Ranking minibinder variants against a Salipiger CYTH domain

The target is a CYTH domain-containing protein from Salipiger, possibly one domain of a longer chain. Its binding site spans strands, a helix and neighboring loops, with hydrophobic side chains bordered by polar and charged ones.

Target sequence: MTDNPVEIERKFLVAELPSLDGVDSKKIRQGYVTVPSDSVQVRLRQKGKKFFITVKGKGKMMRSERESEIDAATFDRLWPATGDRCIAKTRWTGLLEDGRTFELDLFDDRDLRLVEVEFQSVEEAEAFVPPAWFGEDVTGNPSYSNNVLASGGVGVA

The 84-residue starting minibinder: HLSRREVKRMALRIAAERLAKELRELYRRIRSGEAPPESDPRVRERVRSAREYYERYVELREEYGGPRRPLERIRRFLERFRGV

Backbone model:
């Protein structure tokens, strides 16, 4: 019923992997049918056993993204149109010692490990002290966005 | 295999049909009392968001083609929300 709120998050490279025993994971594939010169972006996304297609405008701000769920057969028919403009990763969702949820992305297609933590306020985000296994803070660095990574960017490790 | 253009057209059909269905359901629920009225800020935001997506779907159709009927359906529902 509600639009997705604006996310307050911090993103880090990962220095050392933690134990992932018992931590839930999902396969993620995300690819772009459109190229940067197009006026509209068409994106395909797999999140575990669910598959989605999204249409959004280039250069216009939208408060939330709308994904339209599709079945696996439809996804498989559409996926080749992404070519090599895609990413593939496994996302692990677990709890930090302080009880905060982390999302750890281990990319299948490149040597890149990223972790994200969401916050309820900017004040909490600014006060957050990363655990030792977090590496460089890359919050807000566009090189690590999914669409830049999918466009052939390697991402700075 | 589908061409990039065919996938874009199919994406438009899927996305527009789902938005039209969501607007129809929202309108129905408001009329039945199952959802808050149109004056409710959450309903207003849903309608505003739907209008933004509608504009993007129109852009996609203008560039790559696709069916018109789902977009016309969305437009008609959006007009109903403005008319009150």
């Amino acid at each position: 019923m509600t639009d997705n709120p604006v996310e307050i998050e911090r993103k880090f490279l990962v220095a050392e992997l933690p134990s992932l025993d018992g931590v839930d994971s999902k396969k993620i594939r995300q690819g772009y049918v459109t190229v940067p010169s197009d006026s509209v972006q068409v994106r395909l996304r797999q999140k575990g056993k669910k598959f989605f297609i999204t249409v959004k405008g280039k250069g216009k701000m939208m408060r939330s993204e709308r994904e339209s769920e599709i079945d696996a057969a439809t996804f498989d028919r559409l996926w080749p149109a992404t070519g090599d403009r895609c990413i593939a990763k496994t996302r692990w969702t677990g709890l930090l010692e302080d009880g905060r949820t982390f999302e750890l992305d281990l990319f299948d297609d490149r040597d890149l490990r990223l972790v994200e933590v969401e916050f309820q306020s900017v004040e909490e985000a600014e006060a957050f002290v990363p655990p030792a296994w977090f590496g460089e803070d890359v919050t807000g660095n566009p090189s690590y966005s999914n669409n830049v990574l999918a466009s052939g960017g390697v991402g700075v490790a | 295999h589908l061409s990039r253009r065919e996938v874009k057209r199919m994406a438009l059909r899927i996305a527009a049909e789902r938005l039209a269905k969501e607007l129809r359901e929202l309108y129905r629920r408001i009329r039945s009392g199952e959802a808050p009225p149109e004056s409710d800020p959450r309903v207003r935001e849903r309608v505003r968001s739907a209008r933004e997506y509608y504009e993007r779907y129109v852009e996609l159709r203008e560039e790559y083609g696709g069916p018109r009927r789902p977009l016309e359906r969305i437009r008609r529902f959006l007009e109903r929300f403005r008319g009150v």

Every structure and every effect on binding here is computed from a predicted interface, and none is measured.

On the binder's helix 1, Val7, Ala11 and Ile14 cover the target's Val33, Val42, Ile53, Ile70, Leu78 and Ala81. On helix 2, Tyr53 lies against target Met62 and Arg66, and Leu60 against target Val40, Val42 and Val55. Each mutant is made from the best design so far, called the parent, and compared with it. All changes are in the binder.

The first mutant combines R4W, E22D and E45R, and scores far below the parent. Binder Arg4 rests on target Val33, Glu22 forms a salt bridge with target Arg66, and Glu45 has no lasting partner. Tryptophan may be too bulky, or aspartate too short to keep the bridge, but the mutant cannot be placed reliably and neither idea is isolated.

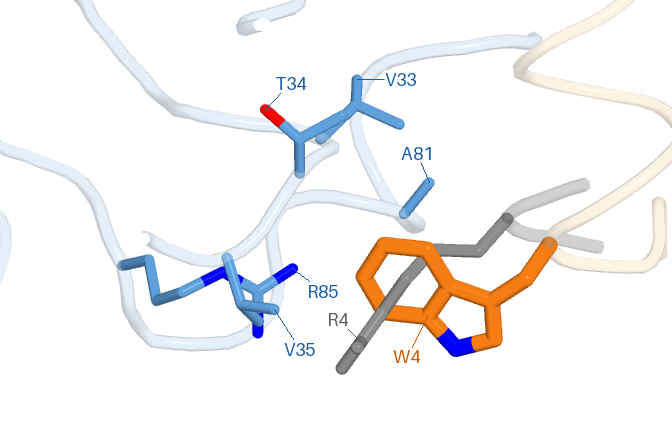
R4W beside target Val33 and Arg85, with the old side chain gray, the new one orange and target residues blue. Throughout, dashed lines are the polar contacts of just the one model drawn; the text counts only contacts that most of the models share.

With R4T, L19Y and Y53E, predicted affinity falls steeply. Binder Tyr53 hydrogen bonds to the backbone of target Ser64 and Arg66, and glutamate is unlikely to replace either its ring or its hydroxyl. No dependable complex emerges, so the two helix 1 changes may share the blame.

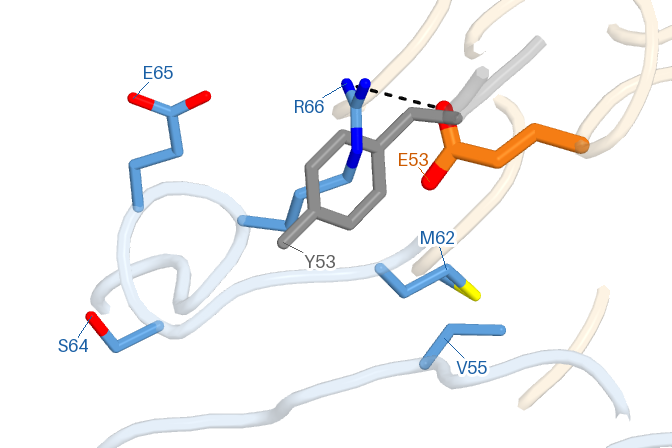
Y53E near target Met62, Ser64 and Arg66.

V7A, Y53F and L60E together are strongly disfavored by the calculation. The binding arrangement is uncertain, but each change has a plausible cost: alanine covers less hydrophobic surface, phenylalanine lacks the hydrogen-bonding hydroxyl, and glutamate brings a charge to the target's valines.

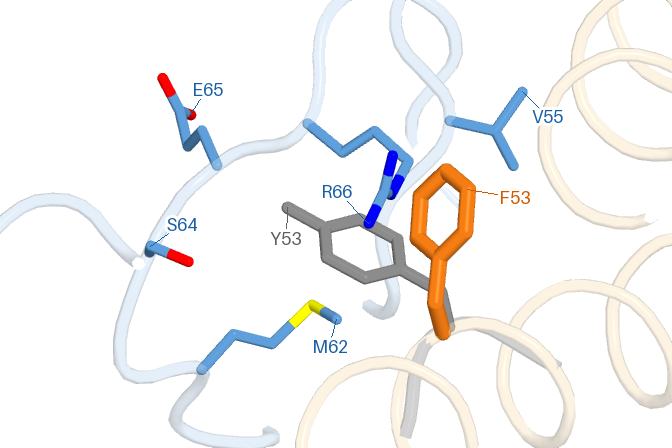
Y53F, laid onto the parent's pose, near target Met62, Ser64 and Arg66.

V7F alone comes out far behind in the prediction. Binder Val7 fits among target Val33, Leu78 and Ala81, whereas the mutant finds no convincing placement. Both side chains are hydrophobic, so the likely problem is too little room for a ring.

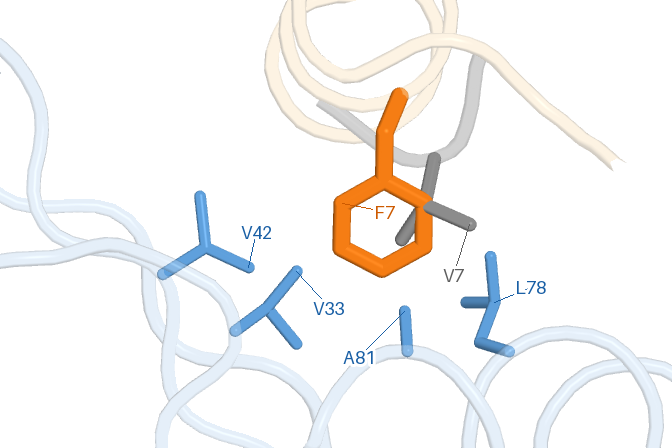
V7F among target Val33, Val42, Leu78 and Ala81.

E59Q scores about level with the parent, which is kept. Binder Glu59, on helix 2, only grazes target Ser39 and Val40, and glutamine makes no regular contact, so the charge seems to matter little in this parent.

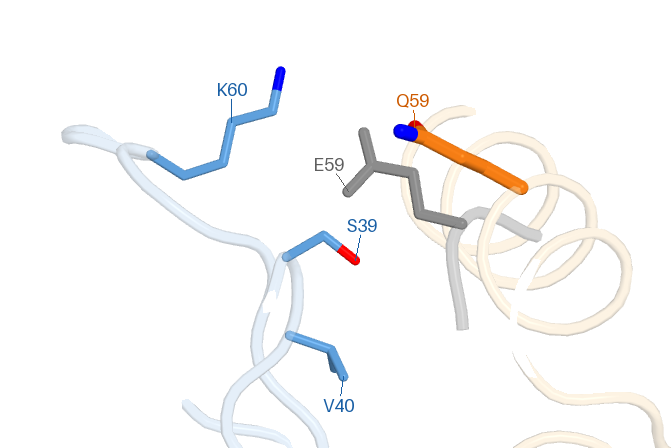
E59Q near target Ser39, Val40 and Lys60.

The predicted effect of A11N is strongly negative. Binder Ala11 sets its methyl group against target Val42 and Ile53. Asparagine would probably crowd this spot and bury an amide without partners, although the mutant's geometry is too uncertain to confirm it.

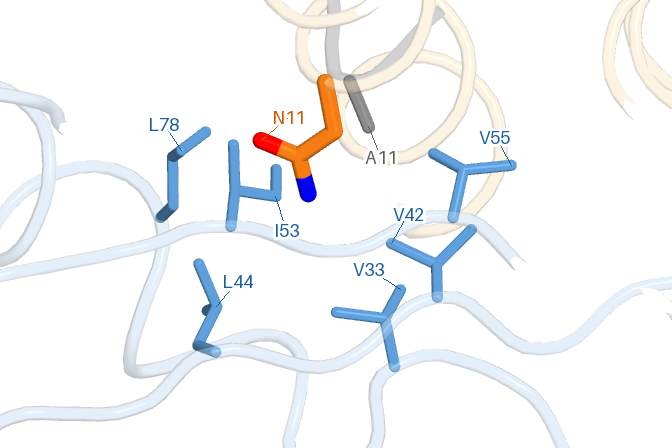
A11N, laid onto the parent's pose, among target Val42, Leu44 and Ile53.

A mutant carrying R4G, E45K and E52I scores far below the parent and has no trustworthy pose. Glycine removes the side chain that meets target Val33 and may loosen helix 1. Binder Glu45 lacks a steady contact and Glu52 only brushes target Met61, which makes R4G a suspect without proving it responsible.

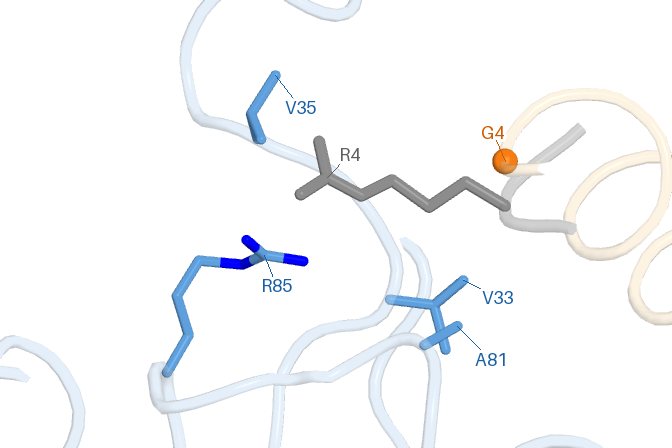
R4G near target Val33, Val35, Ala81 and Arg85.

Predicted affinity falls with L19Q. Binder Leu19 hardly reaches target Arg66, and the mutant's placement is unresolved, so the contacts do not explain the loss.

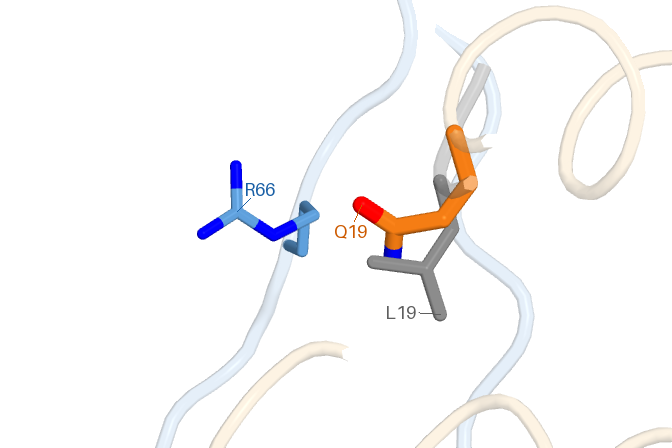
L19Q beside target Arg66.

The combination of A11V, E45R and R46H is disfavored, with no reliable complex to inspect. Of the original residues, only binder Ala11 consistently touches the target. Valine is nonpolar but larger, so this result and A11N both fit a tight space, though the helix 2 changes may contribute.

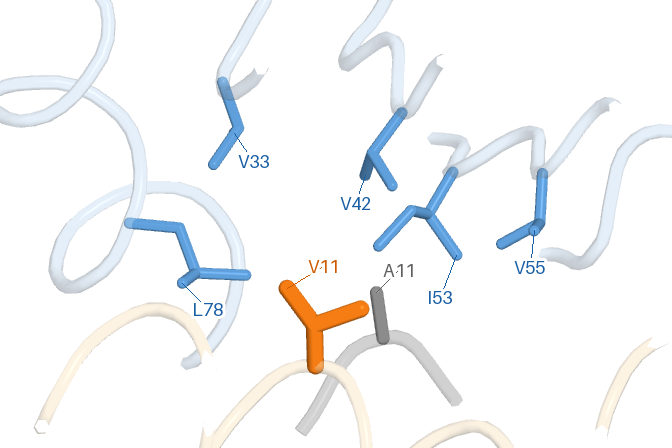
A11V among target Val33, Val42 and Ile53.

A mutant carrying K8I, R46Y and R56S scores far above the parent. Binder Lys8 touches target Val33 and Thr34 and pairs with Asp38, while Ile8 lies against target Thr34 and Val40. Binder Arg4 takes over the salt bridge to Asp38 and is no longer close to the like charge of target Arg85. On helix 2, Tyr46 reaches target Met1, and Ser56 only skims the region around target Gly57 and Met62 where arginine was packed.

Elsewhere, binder Leu2 gains target Arg77, while Val7 loses target Ala81 and Ile14 loses target Ile53. Isoleucine may suit the valine-rich surface and free Asp38 for a new partner, but no change can be credited alone. All three are carried forward in the new parent.

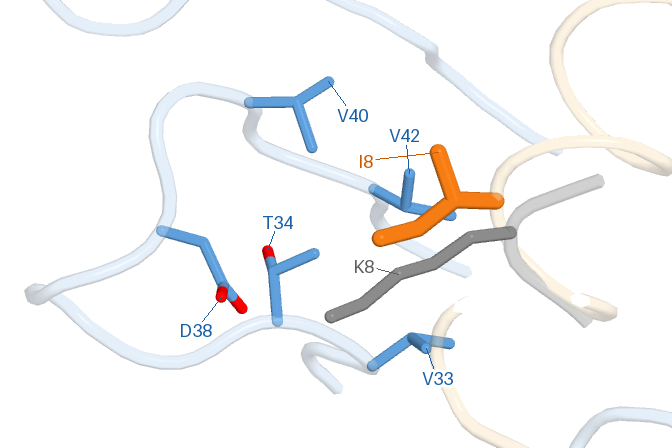
K8I near target Thr34, Asp38 and Val40.

R4M, A15D and Y64L come out behind in the prediction. Binder Met4 keeps the contact with target Val33 but cannot pair with Asp38. Asp15 puts a charge against target Val55, where alanine was, and Leu64 gives up tyrosine's hydrogen bonds to target Ser39 and its contact with Val40. Any of these could account for the drop.

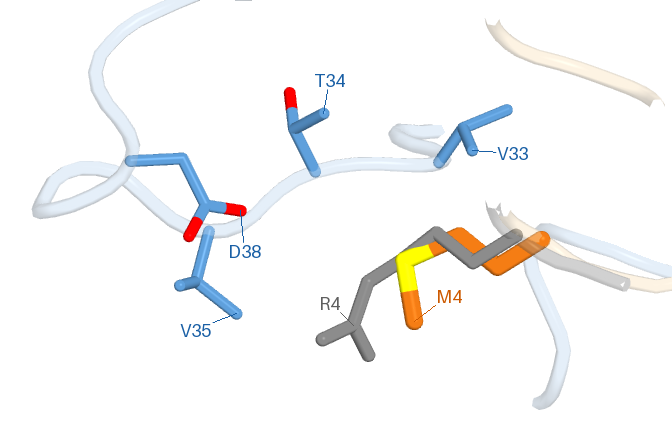
R4M near target Val33 and Asp38.

With V43L, Y53Q and Y57V, predicted affinity is about unchanged, and the parent stays. Binder Gln53 loses tyrosine's backbone hydrogen bonds and its contact with target Met62, but still lies along target Arg66 and hydrogen bonds to it, which may compensate. Binder positions 43 and 57 lose only marginal contacts.

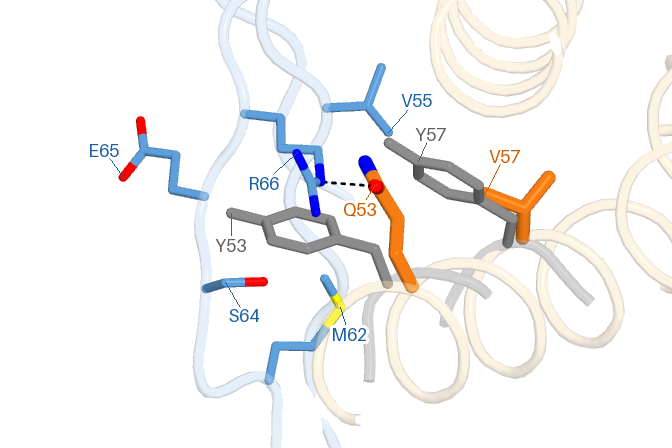
Y53Q and Y57V near target Val55, Met62 and Arg66.

The predicted effect of A15L, E52V and E63L is negative. Binder Leu15 extends from target Val55 to Ser68, and Val52 settles on target Met62. However, Leu63 cannot keep glutamate's hydrogen bond to target Ser39, and binder Tyr53 loses its bond to the backbone of target Arg66. The added packing may not repay these polar losses.

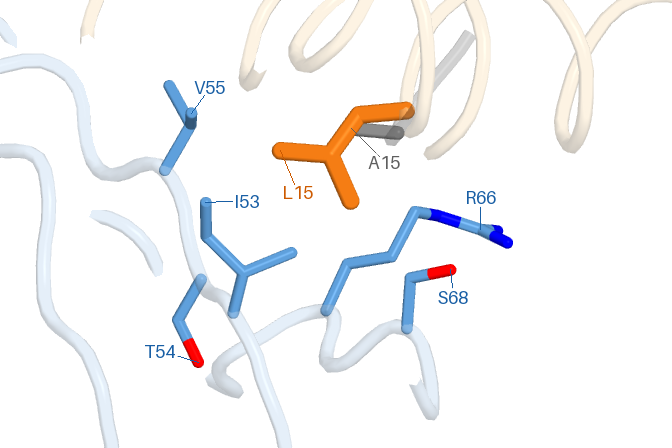
A15L near target Ile53, Val55 and Ser68.

V43T is neutral in the calculation and is not kept. Binder Val43 has only a glancing contact with target Met1, so the similarly shaped threonine, which has none, gives up little.

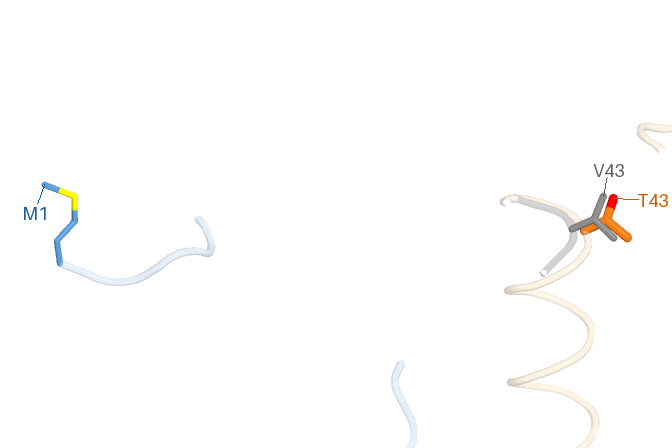
V43T beside target Met1.

R4N scores below the parent. Binder Arg4 both rests on target Val33 and pairs with Asp38, while the short, neutral asparagine only just reaches target Val33 and Ala81. This single change suggests that arginine's length and charge are useful, consistent with the losses in every other mutant that replaces it.

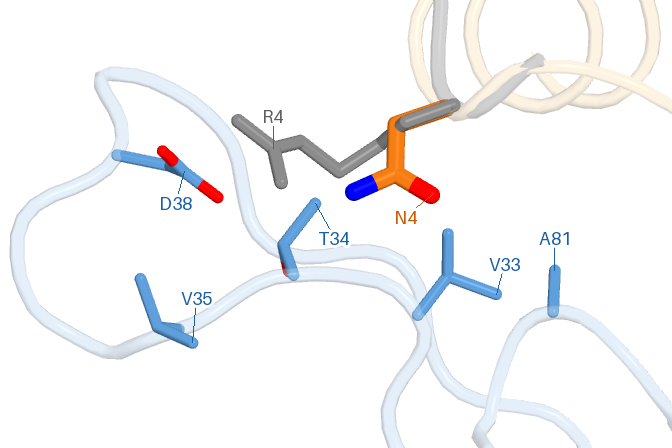
R4N near target Val33, Asp38 and Ala81.

E52K leaves predicted affinity much the same, and the parent is retained. Either side chain merely skirts the target around Met61 and Met62, probably too loosely for a reversal of charge to matter.

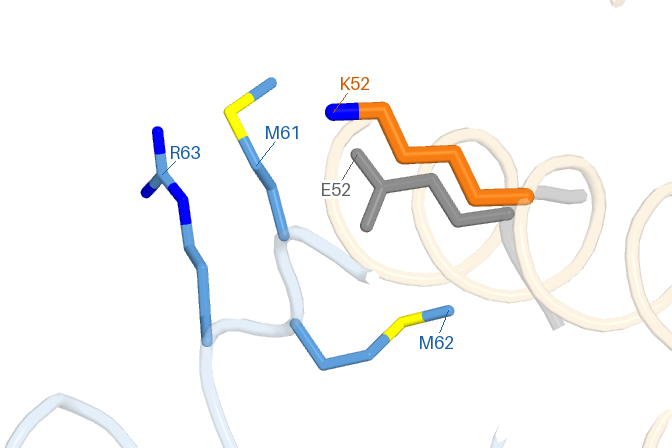
E52K near target Met61, Met62 and Arg63.

R18K comes out roughly even and is not adopted. Lysine, also long and positive, reproduces the binder arginine's contact with target Ser68 and its hydrogen bond to the backbone of target Glu69.

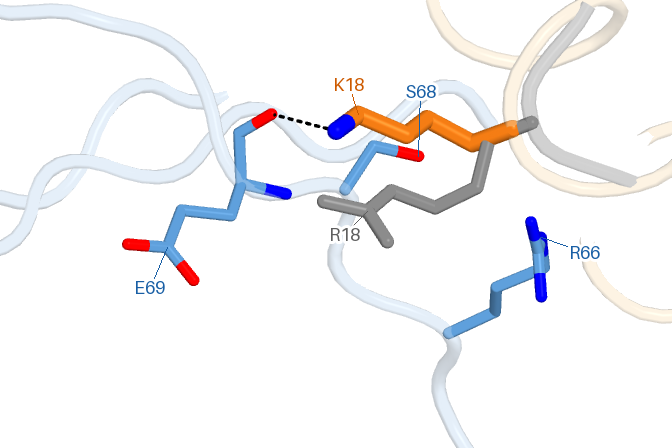
R18K near target Arg66, Ser68 and Glu69.

With Y57L, predicted affinity rises, and the mutant becomes the parent. Binder Tyr57 lightly touches target Val55 and Arg66, and leucine only brushes Val55, so local contacts do not explain the gain. Farther away, binder Arg4 gains a hydrogen bond to the backbone of target Val33, though it nears Arg85 again, and binder Val7 regains target Ala81. Binder Ile8 and Ile14 lose target Val40 and Ile70, respectively. The smaller side chain may let the helices settle differently.

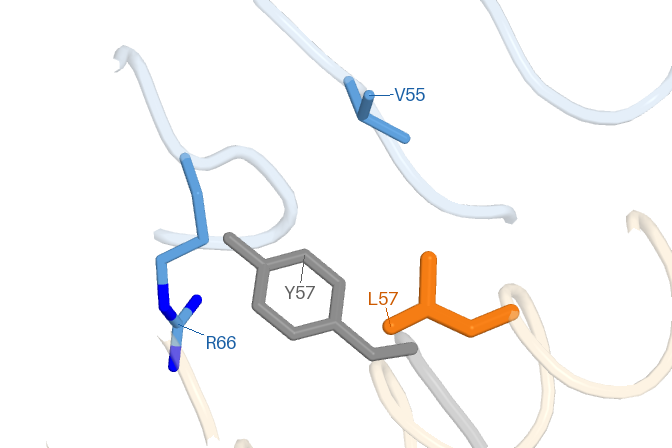
Y57L near target Val55 and Arg66.

The best design overall carries K8I, R46Y, R56S and Y57L. It scores far above the start, and its interface is predicted with confidence.

Final sequence: HLSRREVIRMALRIAAERLAKELRELYRRIRSGEAPPESDPRVREYVRSAREYYESLVELREEYGGPRRPLERIRRFLERFRGV

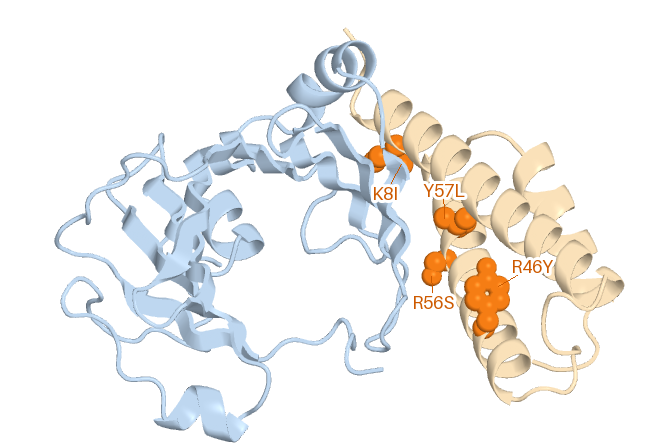
The final complex, with the target pale blue, the binder pale orange and side chains that differ from the start as orange spheres.

Against this target, the predictions favor a closely fitted hydrophobic face on binder helix 1: Val7 against target Val33, Leu78 and Ala81, Ile8 against target Val33 and Thr34, and a small Ala11 against target Val42 and Ile53. Binder Met10, Ile14, Ala15 and Leu60 extend that surface, and leucine is preferred to tyrosine at position 57.

Around it, they favor polar side chains long enough to reach a partner: binder Arg4 and Tyr64 at target Asp38, and binder Glu22 at target Arg66. Binder Tyr53 supplies both packing and a hydrogen bond, though glutamine is tolerated there in one combination. Binder positions 18, 43, 52 and 59 accept the single changes tried. The predictions argue against a bulky ring at 7, enlarging Ala11, replacing Arg4 or putting glutamine at 19 and, less certainly, against acidic side chains facing the target's valines or trading hydrogen bonds at the rim for extra hydrophobic bulk.